Side-chain replacements in a minibinder directed at a peptidase A2 domain

The starting design is a minibinder of 79 residues that lays its strands and their connecting loops against a peptidase A2 domain-containing protein from Gammaproteobacteria. All structures and outcomes described here are computed predictions, untested by experiment.

Target sequence: MESQAEKSKSLPPEASGTPICFLLSGEKLSEQPIEHNMIPILRIAIAPVSLEDFNQPASETSGEYIVNALVDTGADGVFIDEDFAKASGFLSNRSTEVFSAGSTTEQKIYPAGFLLQDSKSHYRQNAQFISMPLRKNGRKYDVVLGMQFLSNGILTMDFDSKIFRFEFTTKSNK

Starting design: MIFEVAYYGRIVARYRAASSREAIEAFVAEEARELNKDGRERVYMFEVYPDGGPDRYFAVTVDRDGKAVVEELRTFPAQ

Here is the predicted structure of the unmutated complex.
């Protein structure tokens, strides 16, 4: 019996924060960038949160989905794929206008709770996700995490030392 | 049946087991010290690749005492 040829020293990671990985074909992830075909991903667990629970501290919910989330410093908010949200039981009672490419569209707002892969359990967060036709437009991720999210921590994208991670700095459960 | 446990797509262990859940539970039991080496409460997410069938995904929550809870994560089909 050959139980294990080698154990990963990156499990659990030595560095603080959540690793940022890079999207490959088949929606697989790579821990390191490959040439310049790079889409930075935080893997997250996400589930709907009722309006009743949204203002409570985030807690673990059953039925969480694992999805790839784009790290996007060029986006203001956080977004969720329209088809994913509808098919996965996310509920919306509000809409907002979104400007993109010189036009305005009306998009639904989906309250949800999420947690980053390999993070402390108390870093579970609630947010108002704005719908977007990500999959319809050929994207291979279901969530976009923009500056509303990224401003809560340190984003490291160091291609020289090969360090890619996000670390929360503003909210820590003591 | 052989199940491969993976971390960010990198296979870190293989188990002969009856199910993906049995495989991840064996992995967690074997790796308890590594998963709790700094005493932190953390959530890990692992992939399990069966030798015939869909990939499965699990959240493993490890508390300060090294006790672990395994919950299966759902996936959204592409179509």
């Amino acid at each position: 019996m050959e139980s294990q040829a080698e154990k990963s020293k990156s499990l659990p990671p030595e560095a603080s924060g959540t690793p940022i990985c890079f999207l490959l074909s088949g929606e697989k992830l790579s821990e390191q960038p490959i040439e310049h075909n790079m889409i930075p991903i935080l893997r997250i667990a996400i589930a709907p949160v009722s309006l009743e629970d949204f203002n409570q501290p985030a807690s673990e919910t059953s039925g969480e989905y694992i999805v790839n989330a784009l790290v996007d410093t060029g986006a203001d908010g956080v977004f969720i794929d329209e088809d994913f949200a509808k098919a996965s039981g996310f509920l919306s009672n509000r809409s907002t206008e979104v400007f993109s490419a010189g036009s305005t569209t009306e998009q639904k707002i989906y309250p949800a709770g999420f947690l980053l892969q390999d993070s402390k359990s108390h870093y579970r967060q609630n947010a108002q996700f704005i719908s977007m036709p990500l999959r319809k437009n050929g994207r291979k991720y279901d969530v976009v995490l923009g500056m509303q999210f990224l401003s809560n921590g340190i984003l490291t994208m160091d291609f020289d030392s090969k360090i890619f991670r996000f670390e929360f700095t503003t909210k820590s459960n003591k | 049946m052989i199940f491969e446990v993976a971390y960010y797509g990198r296979i870190v262990a293989r188990y002969r087991a009856a199910s993906s859940r049995e495989a991840i539970e064996a992995f967690v039991a074997e790796e308890a010290r590594e998963l709790n080496k700094d005493g932190r409460e953390r959530v890990y997410m692992f992939e399990v690749y069966p030798d015939g069938g869909p990939d499965r995904y699990f959240a493993v929550t490890v508390d300060r005492d090294g006790k672990a809870v395994v919950e299966e994560l759902r996936t959204f089909p592409a179509q």

At the centre, the binder's third strand forms backbone hydrogen bonds with target Gln117 to Ser119. On one side, binder Tyr8 rests against target Pro19 and Cys21. On the other, the binder's C-terminal loop follows target Glu64 to Ile66 and reaches target Phe84. Each variant is made from the best design so far, called the incumbent, and every replacement is in the binder.

The variant p.Arg10Trp/p.Arg74Glu alters a second-strand arginine salt-bridged to target Glu31 and a loop arginine lying against target Gly63 and Tyr65. With these replacements, the complex is predicted to be far less stable. No reliable pose emerges. Losing two positive charges and adding a carboxylate near target Glu64 may be unfavorable.

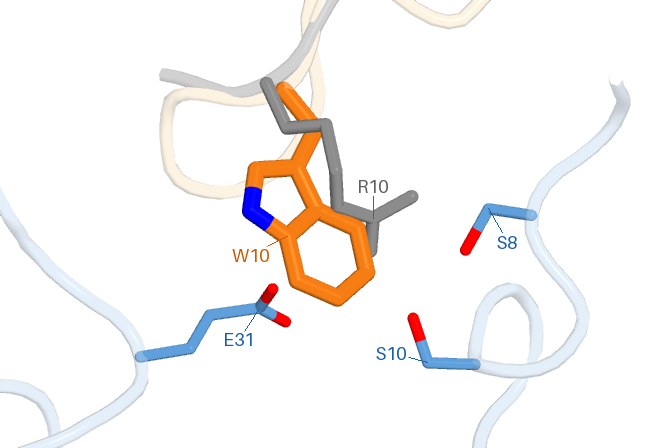
Close-up of p.Arg10Trp laid onto the earlier pose, with the old side chain gray, the new one orange, and target Ser8, Ser10 and Glu31 blue. In every panel, a dashed line is a polar contact in that particular model; the text follows the consensus of the predictions, so the two can differ.

In p.Tyr8Trp/p.Val43Ile, the original loop tyrosine touches target Pro19, Cys21, Glu31 and Gln117, and the third-strand valine touches target Leu115 and Ser121. As modeled, the pair appears to impair binding severely. Tryptophan meets target Thr18, Pro19 and Arg43, while isoleucine lacks valine's backbone bonds to target Asp118 and Ser119. The added bulk may displace the central strand.

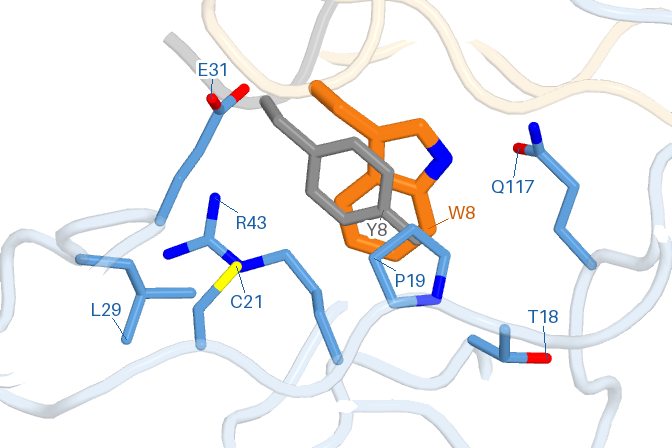
The p.Tyr8Trp site with target Thr18, Pro19, Cys21 and Arg43.

The pair p.Tyr8Phe/p.Arg10Gly removes the hydroxyl from the same tyrosine and the side chain that pairs with target Glu31. In predicted binding, this is a step backward from the incumbent. Phenylalanine keeps the tyrosine's partners, but glycine makes no lasting contact. The missing hydroxyl, the lost salt bridge or a more flexible strand could each contribute.

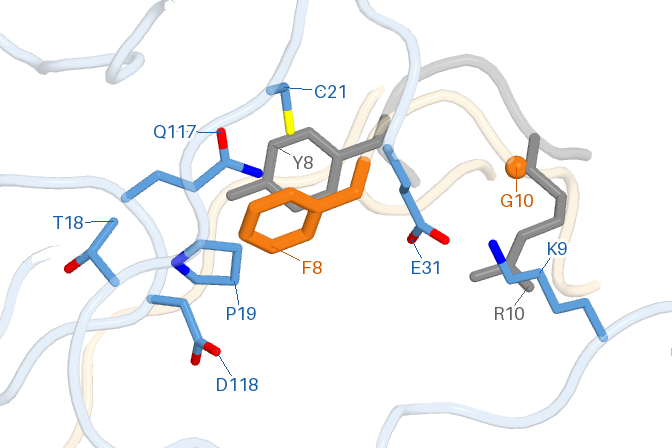
The p.Tyr8Phe/p.Arg10Gly sites with target Pro19, Cys21, Glu31 and Gln117.

With p.Tyr8Arg/p.Phe76Leu, two loop rings are exchanged, one beside target Pro19 and one against target Phe84 and Ala87. Computationally, this variant binds much less favorably than the incumbent. It cannot be placed with confidence, perhaps because nonpolar packing is disturbed on both flanks at once.

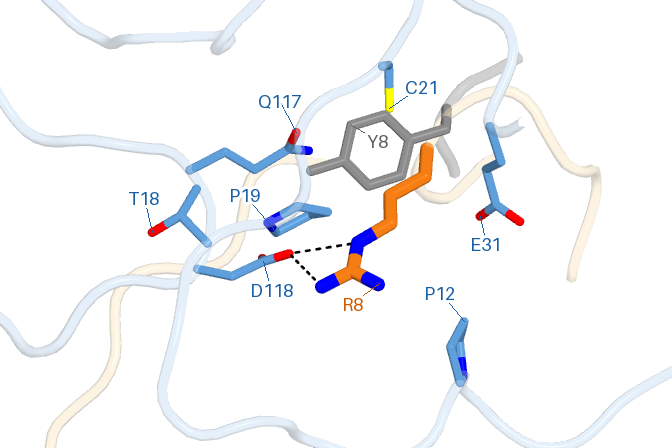
The p.Tyr8Arg site with target Pro19, Cys21 and Glu31.

The variant p.Tyr44Trp/p.Phe76Tyr enlarges a third-strand ring that grazes target Asp118 and adds a hydroxyl to the ring against target Phe84 and Ala87. The resulting complex is expected to be more stable, and the variant becomes the incumbent. Tryptophan packs against target Gln117, tyrosine retains both partners, and binder Tyr8 gains target Thr18. The broader indole may bury more surface, and the hydroxyl may suit a partly exposed site, but their contributions cannot be separated.

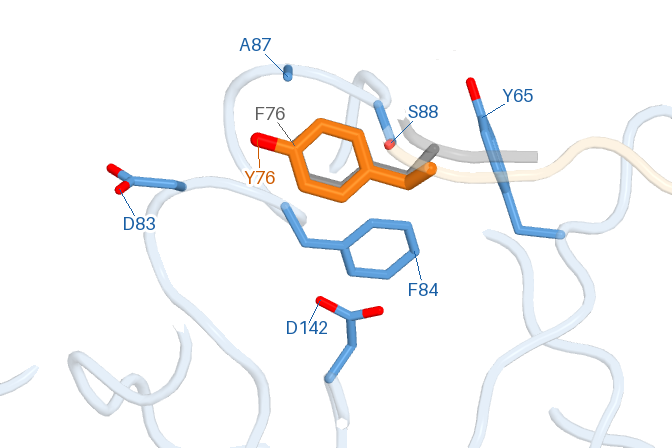
The p.Phe76Tyr site with target Asp83, Phe84 and Ala87.

In p.Tyr7Ser/p.Tyr76Leu, the first-strand tyrosine being replaced touches target Pro12 and hydrogen-bonds to target Gln117, while the loop tyrosine covers target Phe84 and Ala87. The modeled change appears to weaken binding greatly. Serine hardly reaches the target, although leucine keeps both partners and adds target Tyr65. Smaller side chains probably cannot supply the broad surface of the rings.

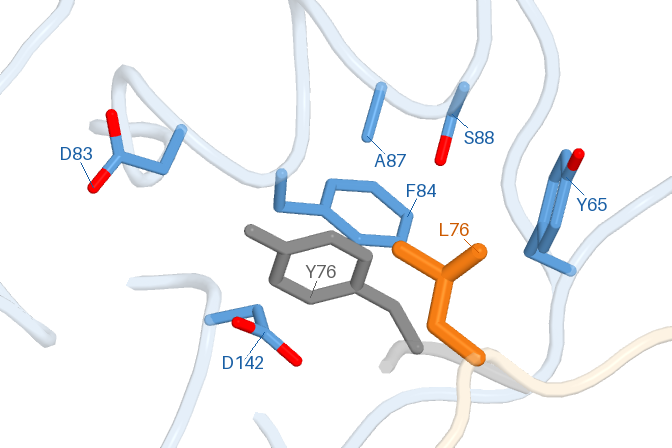
The p.Tyr76Leu site with target Tyr65, Phe84 and Ala87.

The pair p.Tyr8Trp/p.Arg14Asp changes the tyrosine now against target Thr18, Pro19 and Cys21, and a second-strand arginine whose backbone pairs with target Glu6. For predicted binding, it is a large step backward. Tryptophan spreads toward target Leu29 and Arg43, but aspartate loses the backbone pairing. Aspartate is a poor strand former and may also repel the glutamate, though the tryptophan could share the blame.

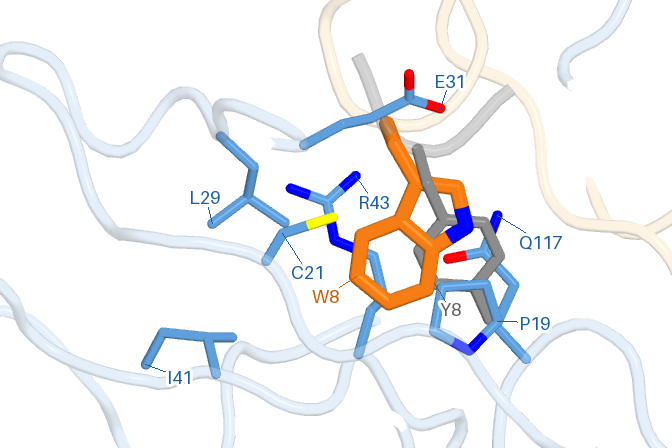
The p.Tyr8Trp site with target Pro19, Leu29, Arg43 and Gln117.

Both parts of p.Leu73Ala/p.Arg74His lie in the C-terminal loop, where leucine packs against target Glu64 and Ile66 and arginine's backbone bonds to the same residues. In the calculation, this variant binds far less favorably than the incumbent. No dependable arrangement is found, possibly because leucine's bulk helps hold the neighboring backbone in register.

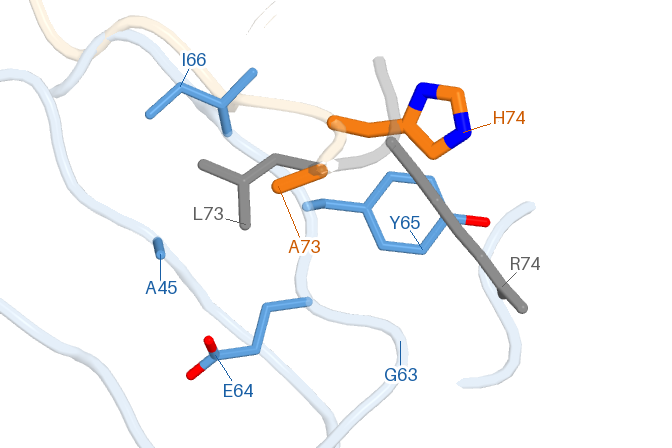
The p.Leu73Ala/p.Arg74His sites laid onto the earlier pose, with target Glu64, Tyr65 and Ile66.

The variant p.Val12Leu/p.Arg74Lys lengthens a second-strand valine that skims the target's N-terminal segment and replaces the arginine beside target Gly63 and Tyr65. With both in place, the complex is predicted to be more stable, and they are carried forward. Leucine reaches target Ser10 and Leu11, lysine preserves the charge and backbone bonds, and binder Arg14 gains a salt bridge to target Glu6. Leucine's longer reach is a plausible cause, though it is not tested alone.

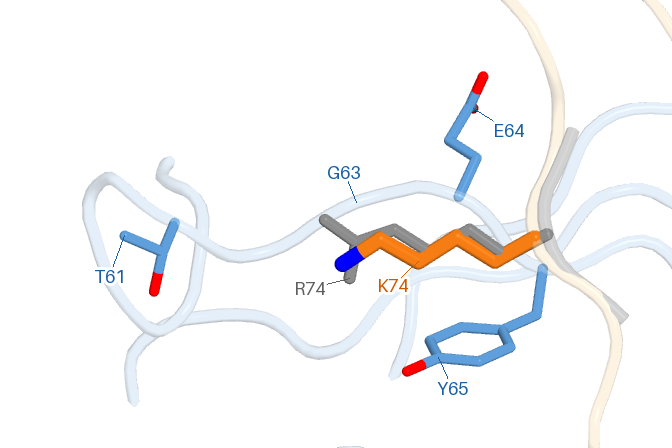
The p.Arg74Lys site with target Gly63, Glu64 and Tyr65.

In p.Arg10Tyr/p.Tyr76Phe, the outgoing arginine now only brushes target Pro13, Glu31 and nearby residues, and the tyrosine rests on target Phe84 and Ala87. When modeled, the pair appears to impair binding markedly. The new tyrosine meets target Lys9, phenylalanine keeps the same partners, and binder Tyr8 loses its packing against target Gln117. These modest shifts do not explain so large a loss.

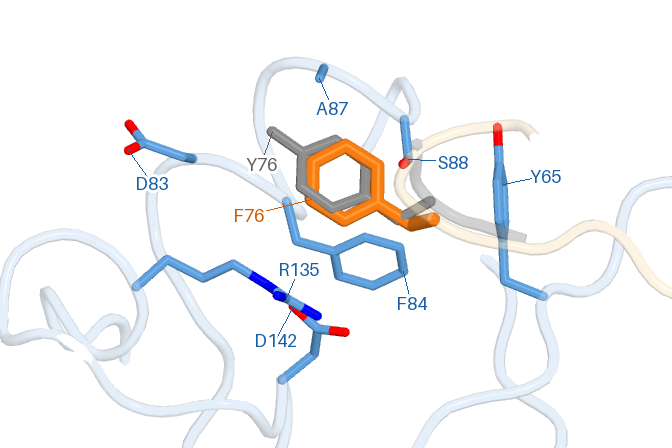
The p.Tyr76Phe site with target Asp83, Phe84 and Ala87.

The pair p.Tyr8Ile/p.Met45Tyr replaces the loop tyrosine, now hydrogen-bonded to target Gln117, and a third-strand methionine against target Leu115 and Gln117. In predicted binding it is neither a gain nor a loss, so the incumbent stays. Isoleucine touches target Pro19, Cys21, Leu29 and Glu31, while the new tyrosine packs broadly and bonds to the backbone of target Leu115. These gains may offset polar contacts lost at binder positions 8, 14 and 42.

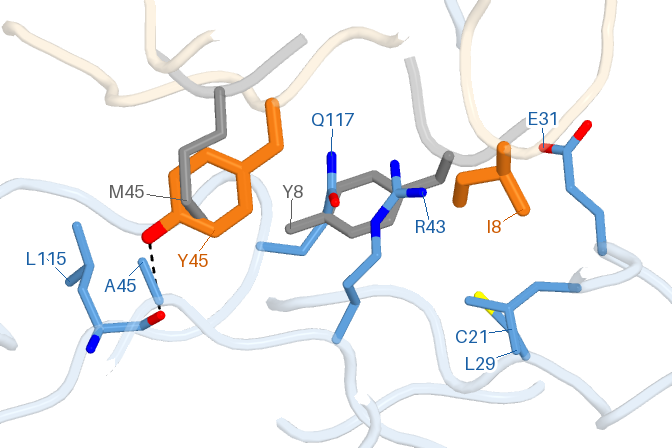
The p.Tyr8Ile/p.Met45Tyr sites with target Cys21, Leu29, Leu115 and Gln117.

With p.Gly9Ala/p.Phe27Tyr, the changes fall on a loop glycine without a steady partner and a helix phenylalanine just within reach of target Leu11. Computationally, this variant binds more favorably than the incumbent and takes its place. Alanine packs against target Leu29 and Ser30, tyrosine stays peripheral, and binder Glu47 regains a salt bridge to target Arg43. The methyl group may fill a gap and stiffen the loop, although the tyrosine could also contribute.

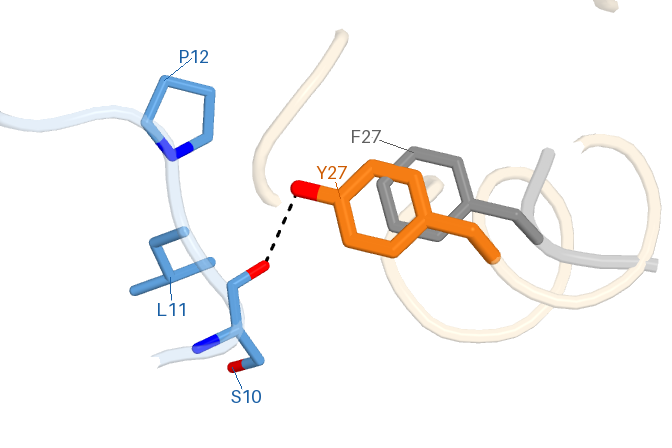
The p.Phe27Tyr site with target Ser10, Leu11 and Pro12.

The variant p.Tyr7Ser/p.Arg42Lys removes a ring lying on target Pro12, Pro13 and Gln117, and a third-strand arginine bonded to the backbone of target Asp118, Ser119 and Ser121. The complex is then expected to be less stable. Serine makes only glancing contact, and lysine merely rests against target Ser119. A single amine probably cannot reproduce the guanidinium's hydrogen bonds, and the lost ring may add to the cost.

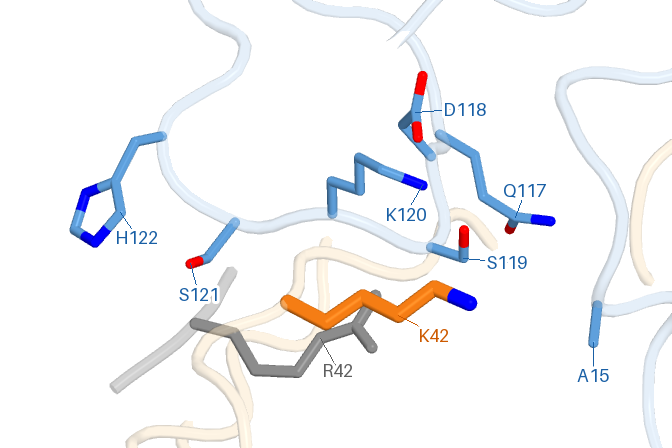
The p.Arg42Lys site with target Asp118, Ser119 and Ser121.

In p.Met45Arg/p.Phe46Met, the original third-strand methionine contacts target Ala45, Leu115 and Gln117, and the adjacent phenylalanine contacts target Pro12. The modeled pair appears to impair binding severely. Arginine forms a salt bridge with target Glu64 but approaches target Arg124, and the new methionine scarcely reaches the proline. Charge repulsion and poorer nonpolar packing may outweigh the new bridge.

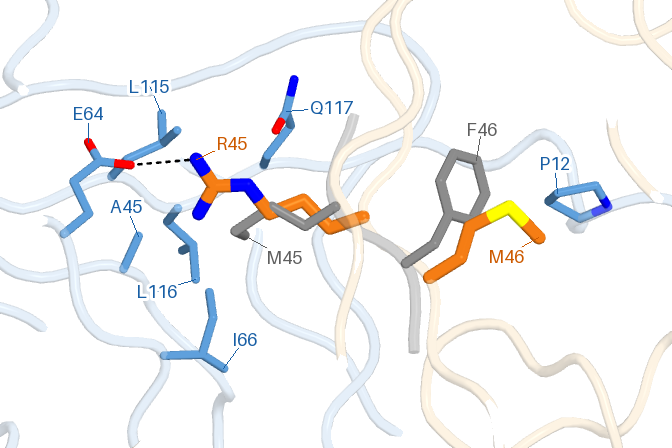
The p.Met45Arg/p.Phe46Met sites with target Pro12, Glu64 and Leu115.

The pair p.Tyr15Leu/p.Glu31Ala changes a second-strand tyrosine against target Ala5 and a helix glutamate that grazes target Ser10 and Leu11. For predicted binding, this is neither an advance nor a setback, and it is not retained. Leucine has no steady partner and alanine stays marginal, suggesting that neither original side chain carries much of the interface.

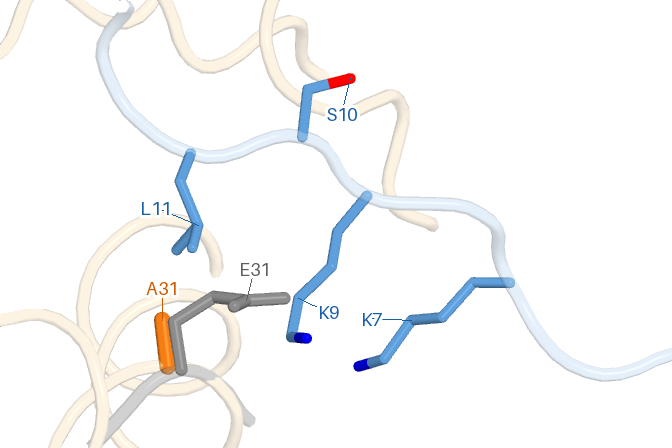
The p.Glu31Ala site with target Lys9, Ser10 and Leu11.

Both parts of p.Arg10Gln/p.Ala13Gly lie in the second strand, where arginine touches target Pro13 and again pairs with target Glu31, and alanine skims target Glu6 and Lys9. In the calculation, the variant binds comparably to the incumbent, which stays. Glutamine keeps only the proline contact, and glycine has no lasting partner. The salt bridge therefore seems dispensable in this background.

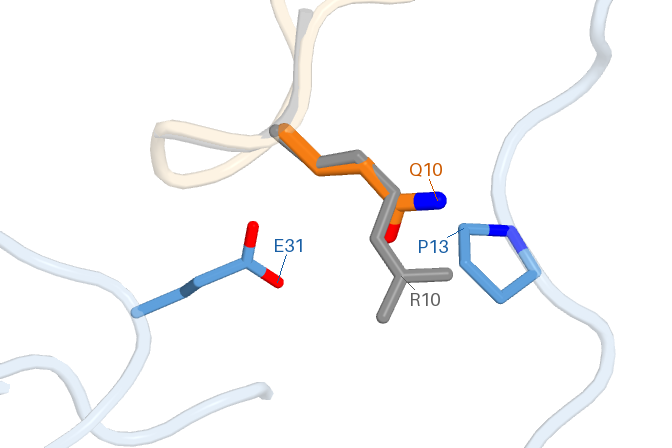
The p.Arg10Gln site with target Pro13 and Glu31.

The variant p.Tyr8Leu/p.Tyr57Leu replaces the loop ring against target Thr18, Pro19 and Gln117, and a fourth-strand ring against target Arg43 and Ile66. With both leucines, the complex is predicted to be far less stable. No convincing pose results, perhaps because branched side chains cannot substitute for two flat packing surfaces at once.

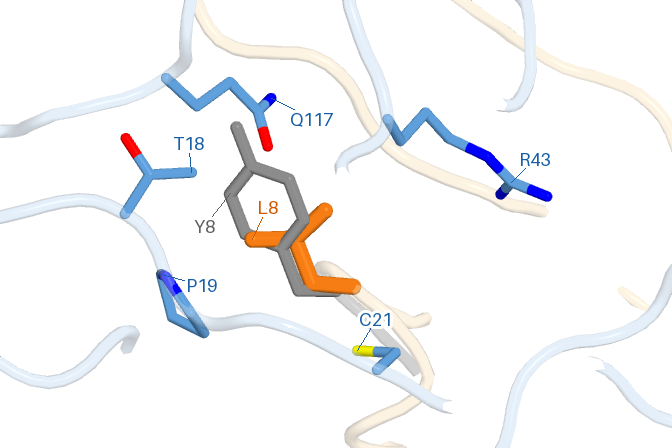
The p.Tyr8Leu site with target Thr18, Pro19 and Gln117.

In p.Tyr15Phe/p.Met45Tyr, the replaced tyrosine touches target Ala5, and the methionine touches target Ala45, Leu115 and Gln117. As modeled, the pair appears to weaken binding greatly. Phenylalanine shifts to target Gln4. The new tyrosine adds target Leu116 but lacks the backbone bond to target Gln117, and binder Arg42 loses its bonds to the target backbone. The ring may displace the central strand, although its earlier tolerance alongside p.Tyr8Ile suggests that this depends on its surroundings.

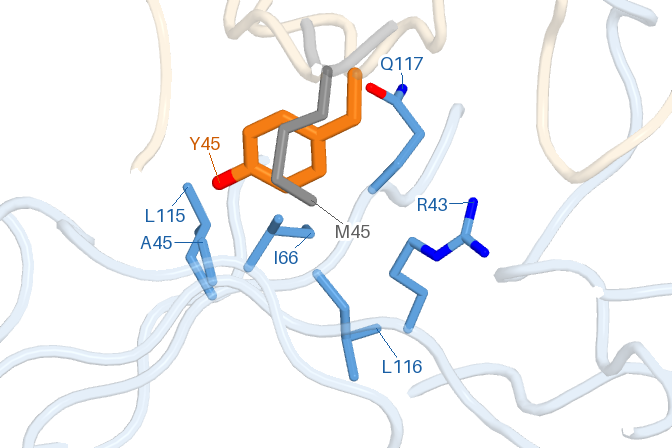
The p.Met45Tyr site with target Ala45, Leu115, Leu116 and Gln117.

The best design overall carries p.Gly9Ala/p.Val12Leu/p.Phe27Tyr/p.Tyr44Trp/p.Arg74Lys/p.Phe76Tyr. It is predicted to bind far better than the starting design, and its interface is modeled with confidence.

Final design: MIFEVAYYARILARYRAASSREAIEAYVAEEARELNKDGRERVWMFEVYPDGGPDRYFAVTVDRDGKAVVEELKTYPAQ

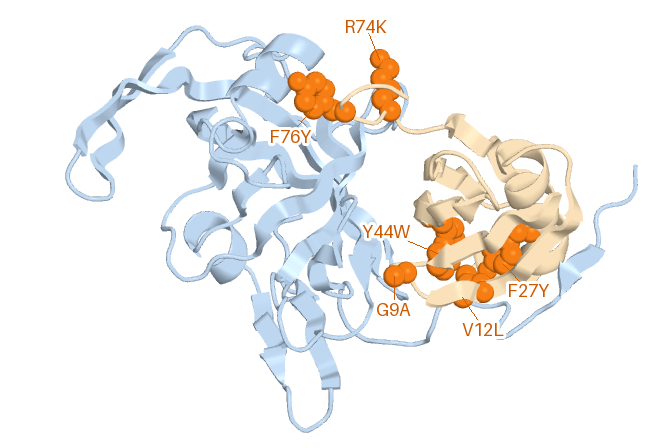
The whole final complex, with the target pale blue, the binder pale orange, and side chains that differ from the start as orange spheres.

Because the replacements come in pairs, preferences at single positions remain inferences. The predictions favor a binder that hydrogen-bonds to the target backbone in three regions: the N-terminal segment through binder positions 12, 14 and 16, the loop around target Ser119 through binder Arg42, and target Glu64 and Ile66 through binder position 74. Arginine is favored at 42, a flexible nonpolar methionine at 45, and leucine at 73 followed by lysine or arginine.

Around these anchors, the predictions favor aromatic rings at binder positions 7, 8, 44 and 46 against the target's prolines, and tyrosines at 57 and 76 against target Ile66 and Phe84, respectively. Small nonpolar additions, as in binder Ala9 and Leu12, accompany gains, while binder positions 10, 15 and 31 tolerate some change. The predictions disfavor tryptophan or arginine at 8, serine at 7, charge at 45, acidic residues at 14 or 74, and smaller side chains at 73 or 76.